# Tuning an antibody against a metallophosphoesterase family protein

Our target is a metallophosphoesterase family protein from Eubacteriales, or possibly one domain of it. The site we are studying is mostly helical, with exposed hydrophobic side chains, several glutamates and the end of the chain.

Target sequence: MLPDNDHTIEIMNKTKTPIILCGHTHVQSKFINNLKCLLNPGSVGVSLFREGRTQFLILHGSKTTWSEEFVSLEYNVDDVINDMYNAKLNEHAPYWSLITETILRGGNISHGRVLSKAMELCKEKTGVCVWPDIPEEYWEQAVNEILEI

Starting antibody Fv: VH: EVQLQESGPSLVKPSQTLSLTCSVTGDSVTSRSWSWIRKFPGNKLEYMGYISSSGNTYYHPSLKSRISITRDTSKNQHYLQLSSVTTEDTATYYCANGFLQYWGEGTLVTVSA VL: DIVLTQSPATLSVTPGDSVSLSCRASQSVYRFLHWYQQKSHESPRLLIKYADMLSSGIPSRFSGSGSGTDFTLSINSVETEDFGMYFCQQTQEKPRTFGGGTKLEIK

Predicted structure:
Amino acid sequence: MLPDNDHTIEIMNKTKTPIILCGHTHVQSKFINNLKCLLNPGSVGVSLFREGRTQFLILHGSKTTWSEEFVSLEYNVDDVINDMYNAKLNEHAPYWSLITETILRGGNISHGRVLSKAMELCKEKTGVCVWPDIPEEYWEQAVNEILEI
Amino acid sequence: EVQLQESGPSLVKPSQTLSLTCSVTGDSVTSRSWSWIRKFPGNKLEYMGYISSSGNTYYHPSLKSRISITRDTSKNQHYLQLSSVTTEDTATYYCANGFLQYWGEGTLVTVSA
Amino acid sequence: DIVLTQSPATLSVTPGDSVSLSCRASQSVYRFLHWYQQKSHESPRLLIKYADMLSSGIPSRFSGSGSGTDFTLSINSVETEDFGMYFCQQTQEKPRTFGGGTKLEIK
Repeated sequence: MLPDNDHTIEIMNKTKTPIILCGHTHVQSKFINNLKCLLNPGSVGVSLFREGRTQFLILHGSKTTWSEEFVSLEYNVDDVINDMYNAKLNEHAPYWSLITETILRGGNISHGRVLSKAMELCKEKTGVCVWPDIPEEYWEQAVNEILEI
Repeated sequence: EVQLQESGPSLVKPSQTLSLTCSVTGDSVTSRSWSWIRKFPGNKLEYMGYISSSGNTYYHPSLKSRISITRDTSKNQHYLQLSSVTTEDTATYYCANGFLQYWGEGTLVTVSA
Repeated sequence: DIVLTQSPATLSVTPGDSVSLSCRASQSVYRFLHWYQQKSHESPRLLIKYADMLSSGIPSRFSGSGSGTDFTLSINSVETEDFGMYFCQQTQEKPRTFGGGTKLEIK
């Protein structure tokens, strides 16, 4: 759920609660509309645009109000990447491994953007293509196009 | 197998427009991004620009006022035009796909009076 | 622009030697660093993509390593067909740039 688009605003207007929690984008955010608040805590494992940080949110409750605390903590990115290579993720899923490593180091890429592009490219060439049945060539092409080749 | 072949003049006079054609076989010109690269005397490579599968273009900033990359779907070709050339544009010109896996043979273009 | 500095400029070796070629980026390119070979009178050939992925059809004596700013192309037991120019290229950021090249020549 992306902040400040018409679909997001429509959902916020239909809810009864003053606070709405969402995920999926892996980006910490707060969006306010009509005294309602949409909060995205970010990602513990694969935070976007936040090199070496694990992200979550703490809600503090009182009798009358809620307050939010966005938390972003550092961790050893090199250790995580070494674990990925020791587990041979780079051999079993080379482009998924490439995307994950880039995200962990703060690069401007996401699994969702690449997957969507890979499916689009595969569907254009073969007429049908659905996860997980995406040939590796489309993953490579998608990575290249997302980096604005 | 994707194959690329450059064609065009080998000699161009200063101030003229350099026009090169890249003929694509083994894939549709609209299915990939297509790039132009040149190699100067002294082995310096320059990435000139591309045309994407959707038809959007990117040009190296130093060339942006003089370069055009286009395509013709019916002929399965893409094209480089470089206007107002000088002797400094003397180079071997290559066409390639967007991530430079498939390259043409290259064509030497000399700019000389 | 991201500058790629390749060293050495020339490397003279005997077939059978093992060698390492360096490419250093002026800022992080993560793993978006690729290696090409160009022999005399030939077009460039993609050897290594994304720092360490061997391109299809490339012999296993070639390998790549590194991330961020420091990258290495290694050739284990150089063969006579390996002599020529080697270029690195980054695709992290536009304009895409190449290094100045390393010439691998017979001693």

Antibody residues carry H: for the heavy chain or L: for the light chain, and residues without a prefix belong to the target. Numbering runs sequentially along each chain and follows no antibody scheme. Every structure and every change in binding here is a prediction, not a measurement.

At the start, the light chain covers a patch that includes Tyr95, Leu98, Thr102, Val143 and Leu147. The heavy chain reaches Lys125 and Gln141, and both chains meet Asn144 and Glu148. Each round tests a mutation on the best design so far, which we call the current lead.

## Round 1: L:Tyr50→Phe

Does L:Tyr50→Phe, in CDR-L2, leave the antibody's predicted affinity intact? No, it actually increases, and by a large margin.

The tyrosine rests against Tyr95, Leu98 and Val143 and hydrogen-bonds to Asn144. Phenylalanine keeps the packing and gives up the bond. A hydroxyl must shed water to enter an interface, and in such greasy surroundings its bond may not repay that cost. The mutation is carried forward.

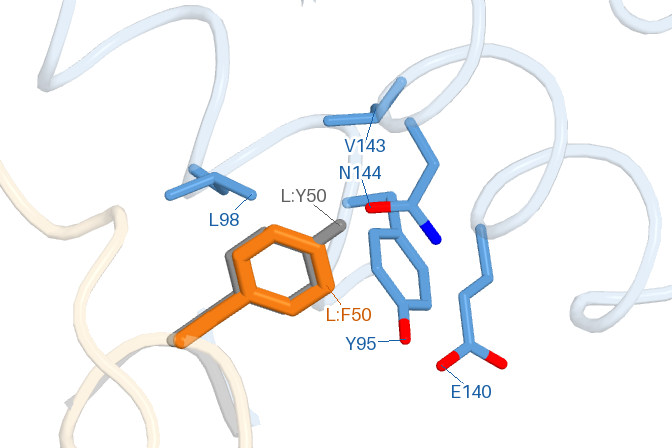
L:Tyr50→Phe, with the old side chain in gray, the new one in orange, and target residues Tyr95, Leu98, Glu140, Val143 and Asn144 in blue. These views use one predicted model apiece and draw its polar contacts as dashes; the text goes by what most predictions agree on, which may be fewer bonds.

## Round 2: H:Ser33→Gly

After H:Ser33→Gly, in CDR-H1, is the antibody expected to bind more or less avidly? Apparently neither; predicted binding looks unchanged.

Serine hydrogen-bonds to Glu148, whereas glycine only grazes Glu145. Elsewhere, L:Lys94 gains contact with Ile149. Either the serine's bond is worth little or the new contact makes up for it. The current lead keeps its serine.

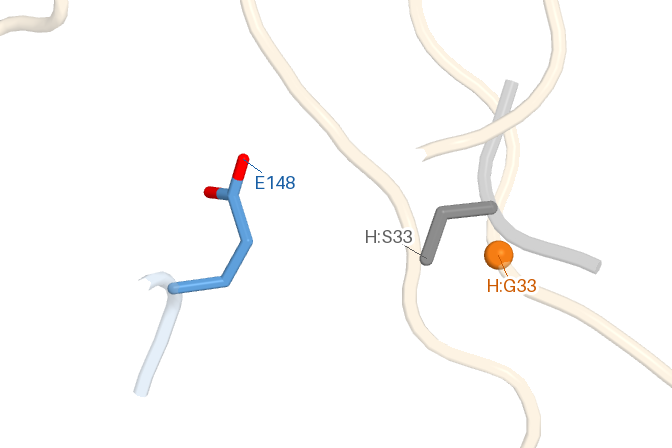
H:Ser33→Gly beside the target's Glu148.

## Round 3: L:Lys94→Leu

Is modelled complex formation favoured or disfavoured by L:Lys94→Leu, in CDR-L3? Strongly disfavoured.

Lysine lies against Glu148 and hydrogen-bonds to its backbone. The leucine variant cannot be placed reliably on the target, so we have no new contacts to read. A positive, hydrogen-bonding side chain plausibly suits this acidic end of the target, and leucine offers neither property. Lysine stays.

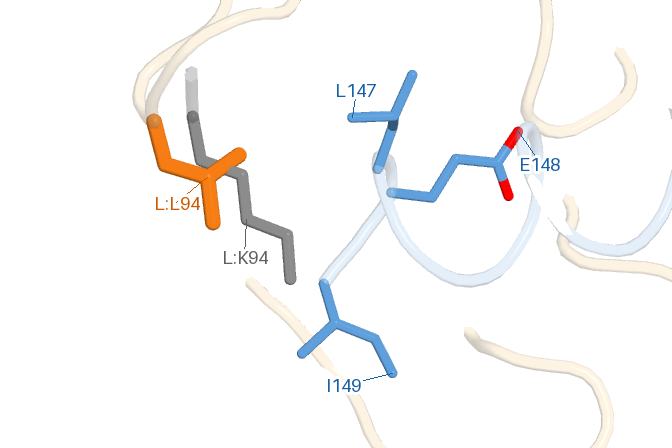
L:Lys94→Leu with the target's Leu147, Glu148 and Ile149.

## Round 4: H:Phe99→Tyr

Is predicted binding lower or higher after H:Phe99→Tyr, in CDR-H3? Neither; it is essentially the same.

Phenylalanine leans on Asn144. Tyrosine does too, while also reaching Gln141 and Glu145 and hydrogen-bonding to the latter. These polar residues are probably well served by water already, so the added contacts may be an even trade. We keep phenylalanine.

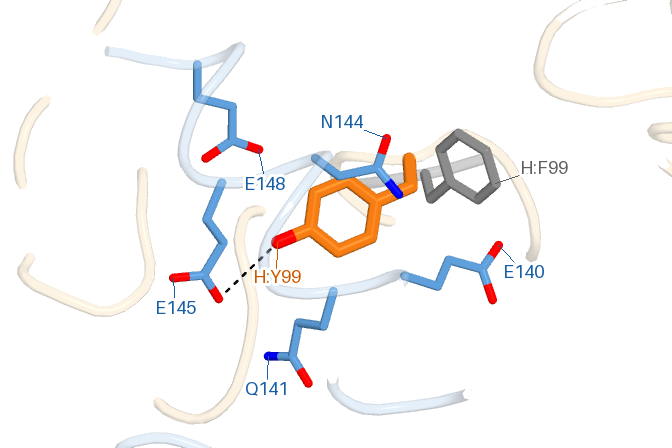
H:Phe99→Tyr among the target's Glu140, Gln141, Asn144, Glu145 and Glu148.

## Round 5: L:Phe32→Tyr

Does computed affinity survive L:Phe32→Tyr, in CDR-L1, intact? No, it drops sharply.

Phenylalanine nestles against Leu98, Thr102 and Leu147. Tyrosine exchanges that packing for a hydrogen bond to Thr102, and the antibody shifts on the target. H:Ser33 gains bonds to Glu145 and H:Tyr50 gains one to Glu148, but L:Tyr30 loses its hold on Thr102, Gly106 and Gly107. The likely reading is that this hydrophobic spot cannot take a hydroxyl without disturbing its neighbours. The mutation is dropped.

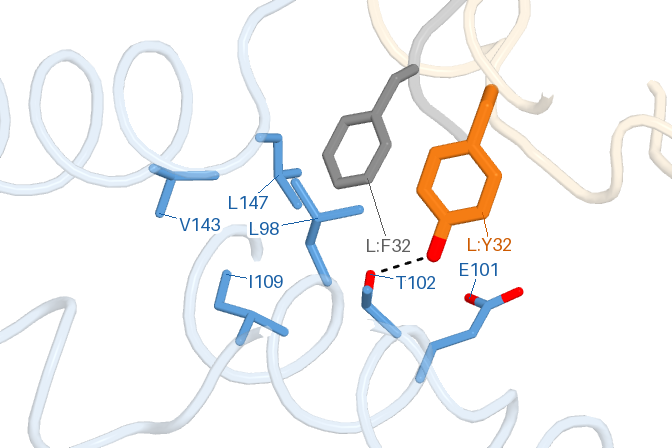
L:Phe32→Tyr with the target's Leu98, Glu101, Thr102, Ile109, Val143 and Leu147.

## Round 6: L:Phe32→Val

With L:Phe32→Val at the same position, does the modelled antibody bind more or less avidly? Far less avidly, it seems.

No trustworthy arrangement of the complex emerges. Valine is nonpolar, but probably too short to span Leu98, Thr102 and Leu147 as the ring does. Together with the tyrosine result, this suggests that the position needs both bulk and a nonpolar tip. Phenylalanine remains.

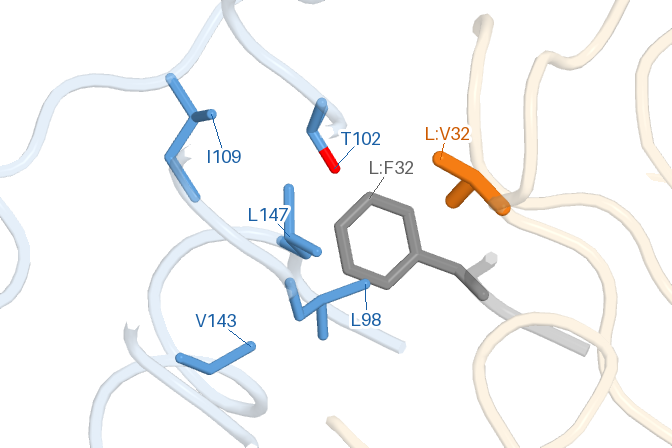
L:Phe32→Val with the target's Leu98, Thr102, Ile109, Val143 and Leu147.

## Round 7: L:Thr91→Leu

Is complex formation predicted to be favoured or disfavoured by L:Thr91→Leu, in CDR-L3? Favoured.

Both side chains only brush Leu147, so the contacts do not explain the gain. Perhaps a longer, wholly nonpolar side chain makes a better neighbour for that target leucine. L:Leu91 joins the current lead.

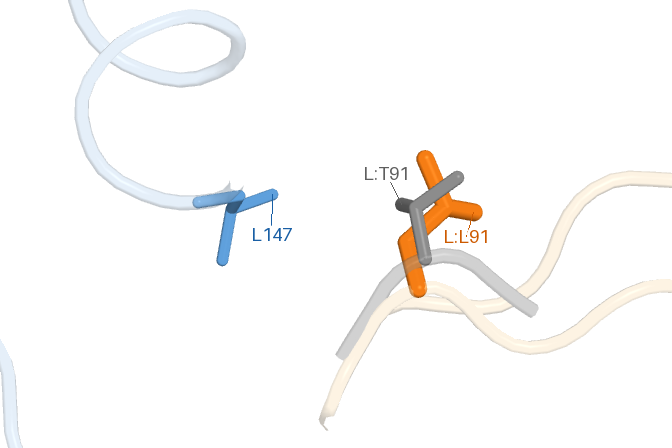
L:Thr91→Leu next to the target's Leu147.

## Round 8: L:Tyr30→Val

Is computed binding lower or higher after L:Tyr30→Val, in CDR-L1? Much lower.

Tyrosine lies across Thr102, Arg105, Gly106 and Gly107, where a helix gives way to a loop. Glycines leave the backbone exposed, offering a good bed for a flat ring. The valine variant yields no dependable structure, but a small, branched side chain presumably cannot cover that surface. We retain tyrosine.

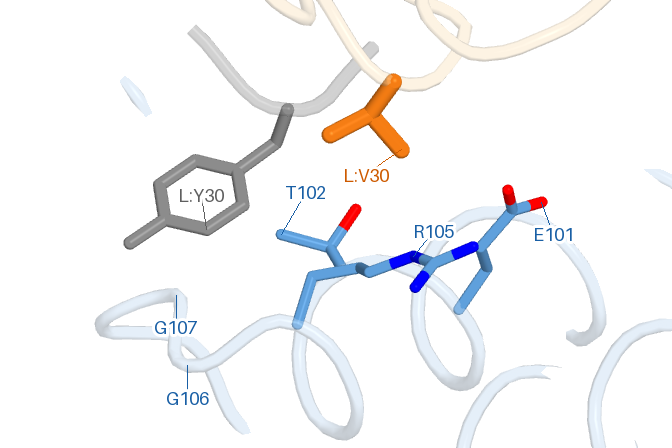
L:Tyr30→Val with the target's Glu101, Thr102, Arg105, Gly106 and Gly107.

## Round 9: L:Asp52→Ser

Does L:Asp52→Ser, in CDR-L2, leave predicted affinity intact? Yes, it holds about level.

Neither aspartate nor serine makes a lasting contact with the target. Removing the negative charge, at least this way, seems to achieve little. The current lead is unchanged.

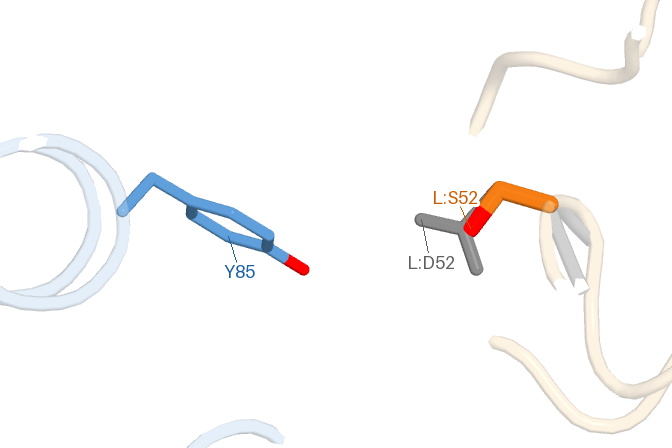
L:Asp52→Ser shown with the target's Tyr85.

## Round 10: L:Asp52→Asn

After L:Asp52→Asn, should we expect the antibody to bind more or less avidly? More avidly, the prediction suggests.

Where aspartate has no steady partner, asparagine hydrogen-bonds to Tyr85. Elsewhere, L:Arg96 gains a bond to the backbone of Leu147. Since serine also removes the charge and brings no benefit, the gain probably comes from the amide's reach and hydrogen bonding. We carry L:Asn52 forward.

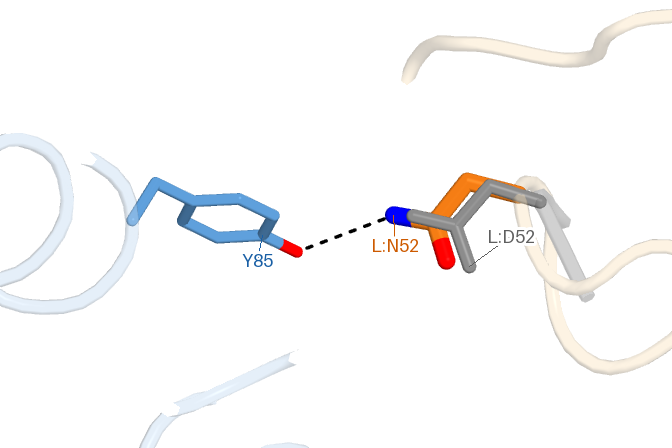
L:Asp52→Asn shown with the target's Tyr85.

## Round 11: L:Tyr30→Leu

Is the modelled complex favoured or disfavoured by L:Tyr30→Leu, back in CDR-L1? Disfavoured.

Leucine merely skims Thr102, Arg105 and Gly107, which tyrosine covers along with Gly106. L:Lys49 gains a hydrogen bond to Tyr95, but L:Phe32 slips off Leu98, L:Met53 leaves Pro94, and L:Lys94 loses its bond to the Ile149 backbone. With both valine and leucine falling short, the broad tyrosine side chain appears to matter more than hydrophobicity alone. It stays in the current lead.

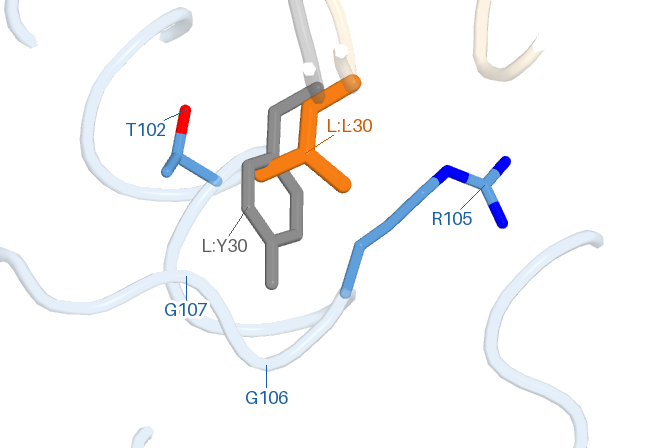
L:Tyr30→Leu with the target's Thr102, Arg105, Gly106 and Gly107.

## Round 12: L:Arg31→Gly

Is predicted binding lower or higher after L:Arg31→Gly, one step along CDR-L1? Lower.

Arginine forms a salt bridge with Glu101, hydrogen-bonds to Tyr85, and lies against Leu98 and Glu101. Glycine keeps only a faint touch on Leu98. The bonds from L:Asn52 to Tyr85 and from L:Arg96 to the Leu147 backbone also disappear. New packing of L:Lys49 against Glu140 and L:Met53 against Leu98 apparently cannot replace what arginine's length and charge provide. We keep arginine.

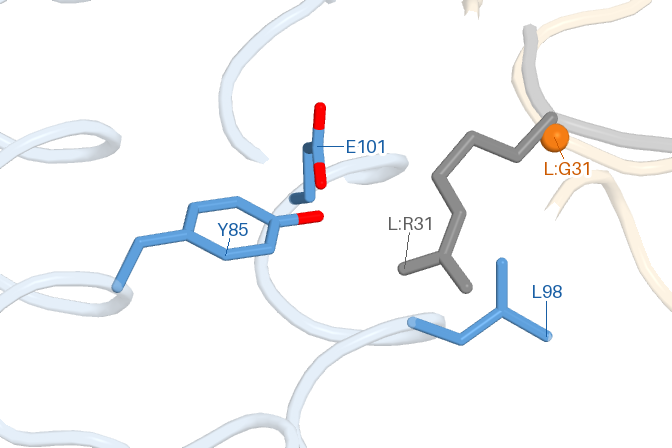
L:Arg31→Gly with the target's Tyr85, Leu98 and Glu101.

## Round 13: H:Arg32→Lys

Does H:Arg32→Lys, in CDR-H1, leave computed affinity intact? Yes, it is essentially intact.

Neither residue engages the target steadily, and the positive charge is preserved, so the interface probably has little to respond to. The current lead stays as it is.

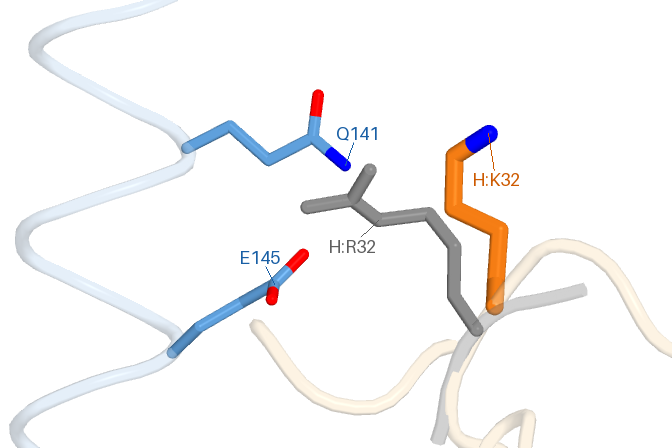
H:Arg32→Lys shown with the target's Gln141 and Glu145.

## Round 14: H:Tyr50→Trp

After H:Tyr50→Trp, in CDR-H2, does the modelled antibody bind more or less avidly? More avidly, it seems.

Tyrosine hydrogen-bonds to the backbone of Glu148, whereas tryptophan lays its larger ring against that residue. Elsewhere, H:Asp27 regains the salt bridge with Lys125 seen in the starting design, H:Ser53 bonds to Glu145, and L:Leu91 settles against Leu147. L:Arg96 loses its bond to the Leu147 backbone. The benefit may come from this wider adjustment as well as from the ring itself. H:Trp50 enters the current lead.

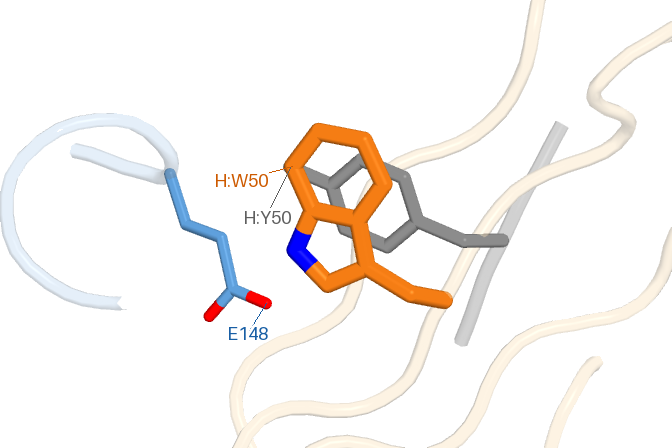
H:Tyr50→Trp beside the target's Glu148.

## Round 15: L:Leu91→Ile

Is predicted complex formation favoured or disfavoured by L:Leu91→Ile, in CDR-L3? Disfavoured.

Both isomers sit against Leu147, so the local contact does not explain the loss. Further off, H:Trp50 gains contact with Glu145, L:Arg96 meets Glu148, and the H:Gly98 backbone bonds to Asn144. The bonds from the H:Ser31 backbone to Gln141 and from H:Ser33 to Glu148 are lost. Isoleucine and threonine both branch next to the backbone and both fare worse than leucine, so that shape may fit poorly here. Leucine stays.

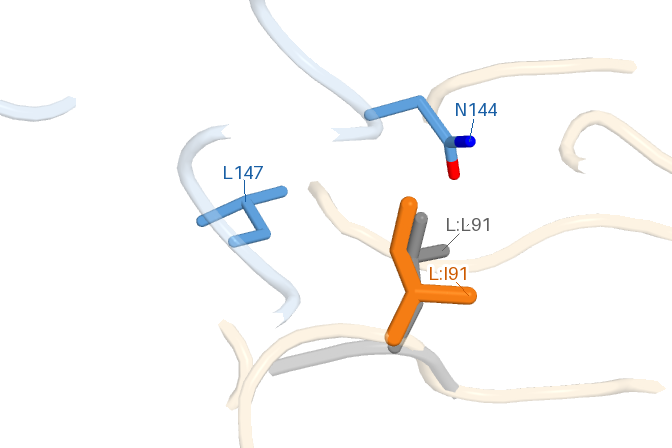
L:Leu91→Ile with the target's Asn144 and Leu147.

## The resulting design

The best design overall is the one from round 14, carrying L:Tyr50→Phe + L:Thr91→Leu + L:Asp52→Asn + H:Tyr50→Trp. It is predicted to bind far better than the starting antibody, and its interface is modelled with confidence.

Final antibody Fv: VH: EVQLQESGPSLVKPSQTLSLTCSVTGDSVTSRSWSWIRKFPGNKLEYMGWISSSGNTYYHPSLKSRISITRDTSKNQHYLQLSSVTTEDTATYYCANGFLQYWGEGTLVTVSA VL: DIVLTQSPATLSVTPGDSVSLSCRASQSVYRFLHWYQQKSHESPRLLIKFANMLSSGIPSRFSGSGSGTDFTLSINSVETEDFGMYFCQQLQEKPRTFGGGTKLEIK

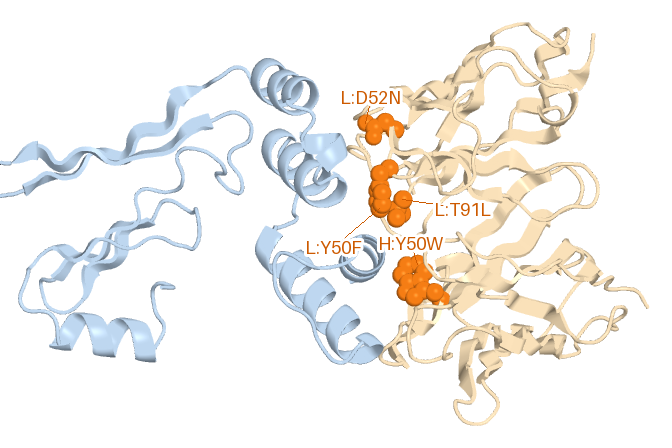
The whole final complex, with the target in pale blue, the antibody in pale orange, and the side chains that differ from the start as orange spheres.

## What does this target want from a binder?

On the hydrophobic patch around Tyr95, Leu98, Val143 and Leu147, the predictions favour nonpolar side chains of particular shapes: L:Phe32, L:Phe50 and L:Leu91. They also favour broad aromatic rings on either side, with L:Tyr30 over the loop at Gly106 and Gly107 and H:Trp50 against Glu148.

Among the polar contacts, they favour long, positive side chains facing acidic regions, namely L:Arg31 at Glu101 and L:Lys94 at the backbone of Glu148 and Ile149. A neutral amide, L:Asn52, is the preferred partner for Tyr85. The mutations tried at H:Arg32, H:Ser33 and H:Phe99 make little predicted difference.

The predictions argue against putting a hydroxyl on L:Phe32 or L:Phe50, replacing L:Tyr30 or L:Phe32 with a smaller aliphatic residue, stripping out L:Arg31 or L:Lys94, and swapping L:Leu91 for a side chain that branches next to the backbone. An extra hydrogen bond is no guarantee of better predicted binding here, least of all when it costs hydrophobic packing.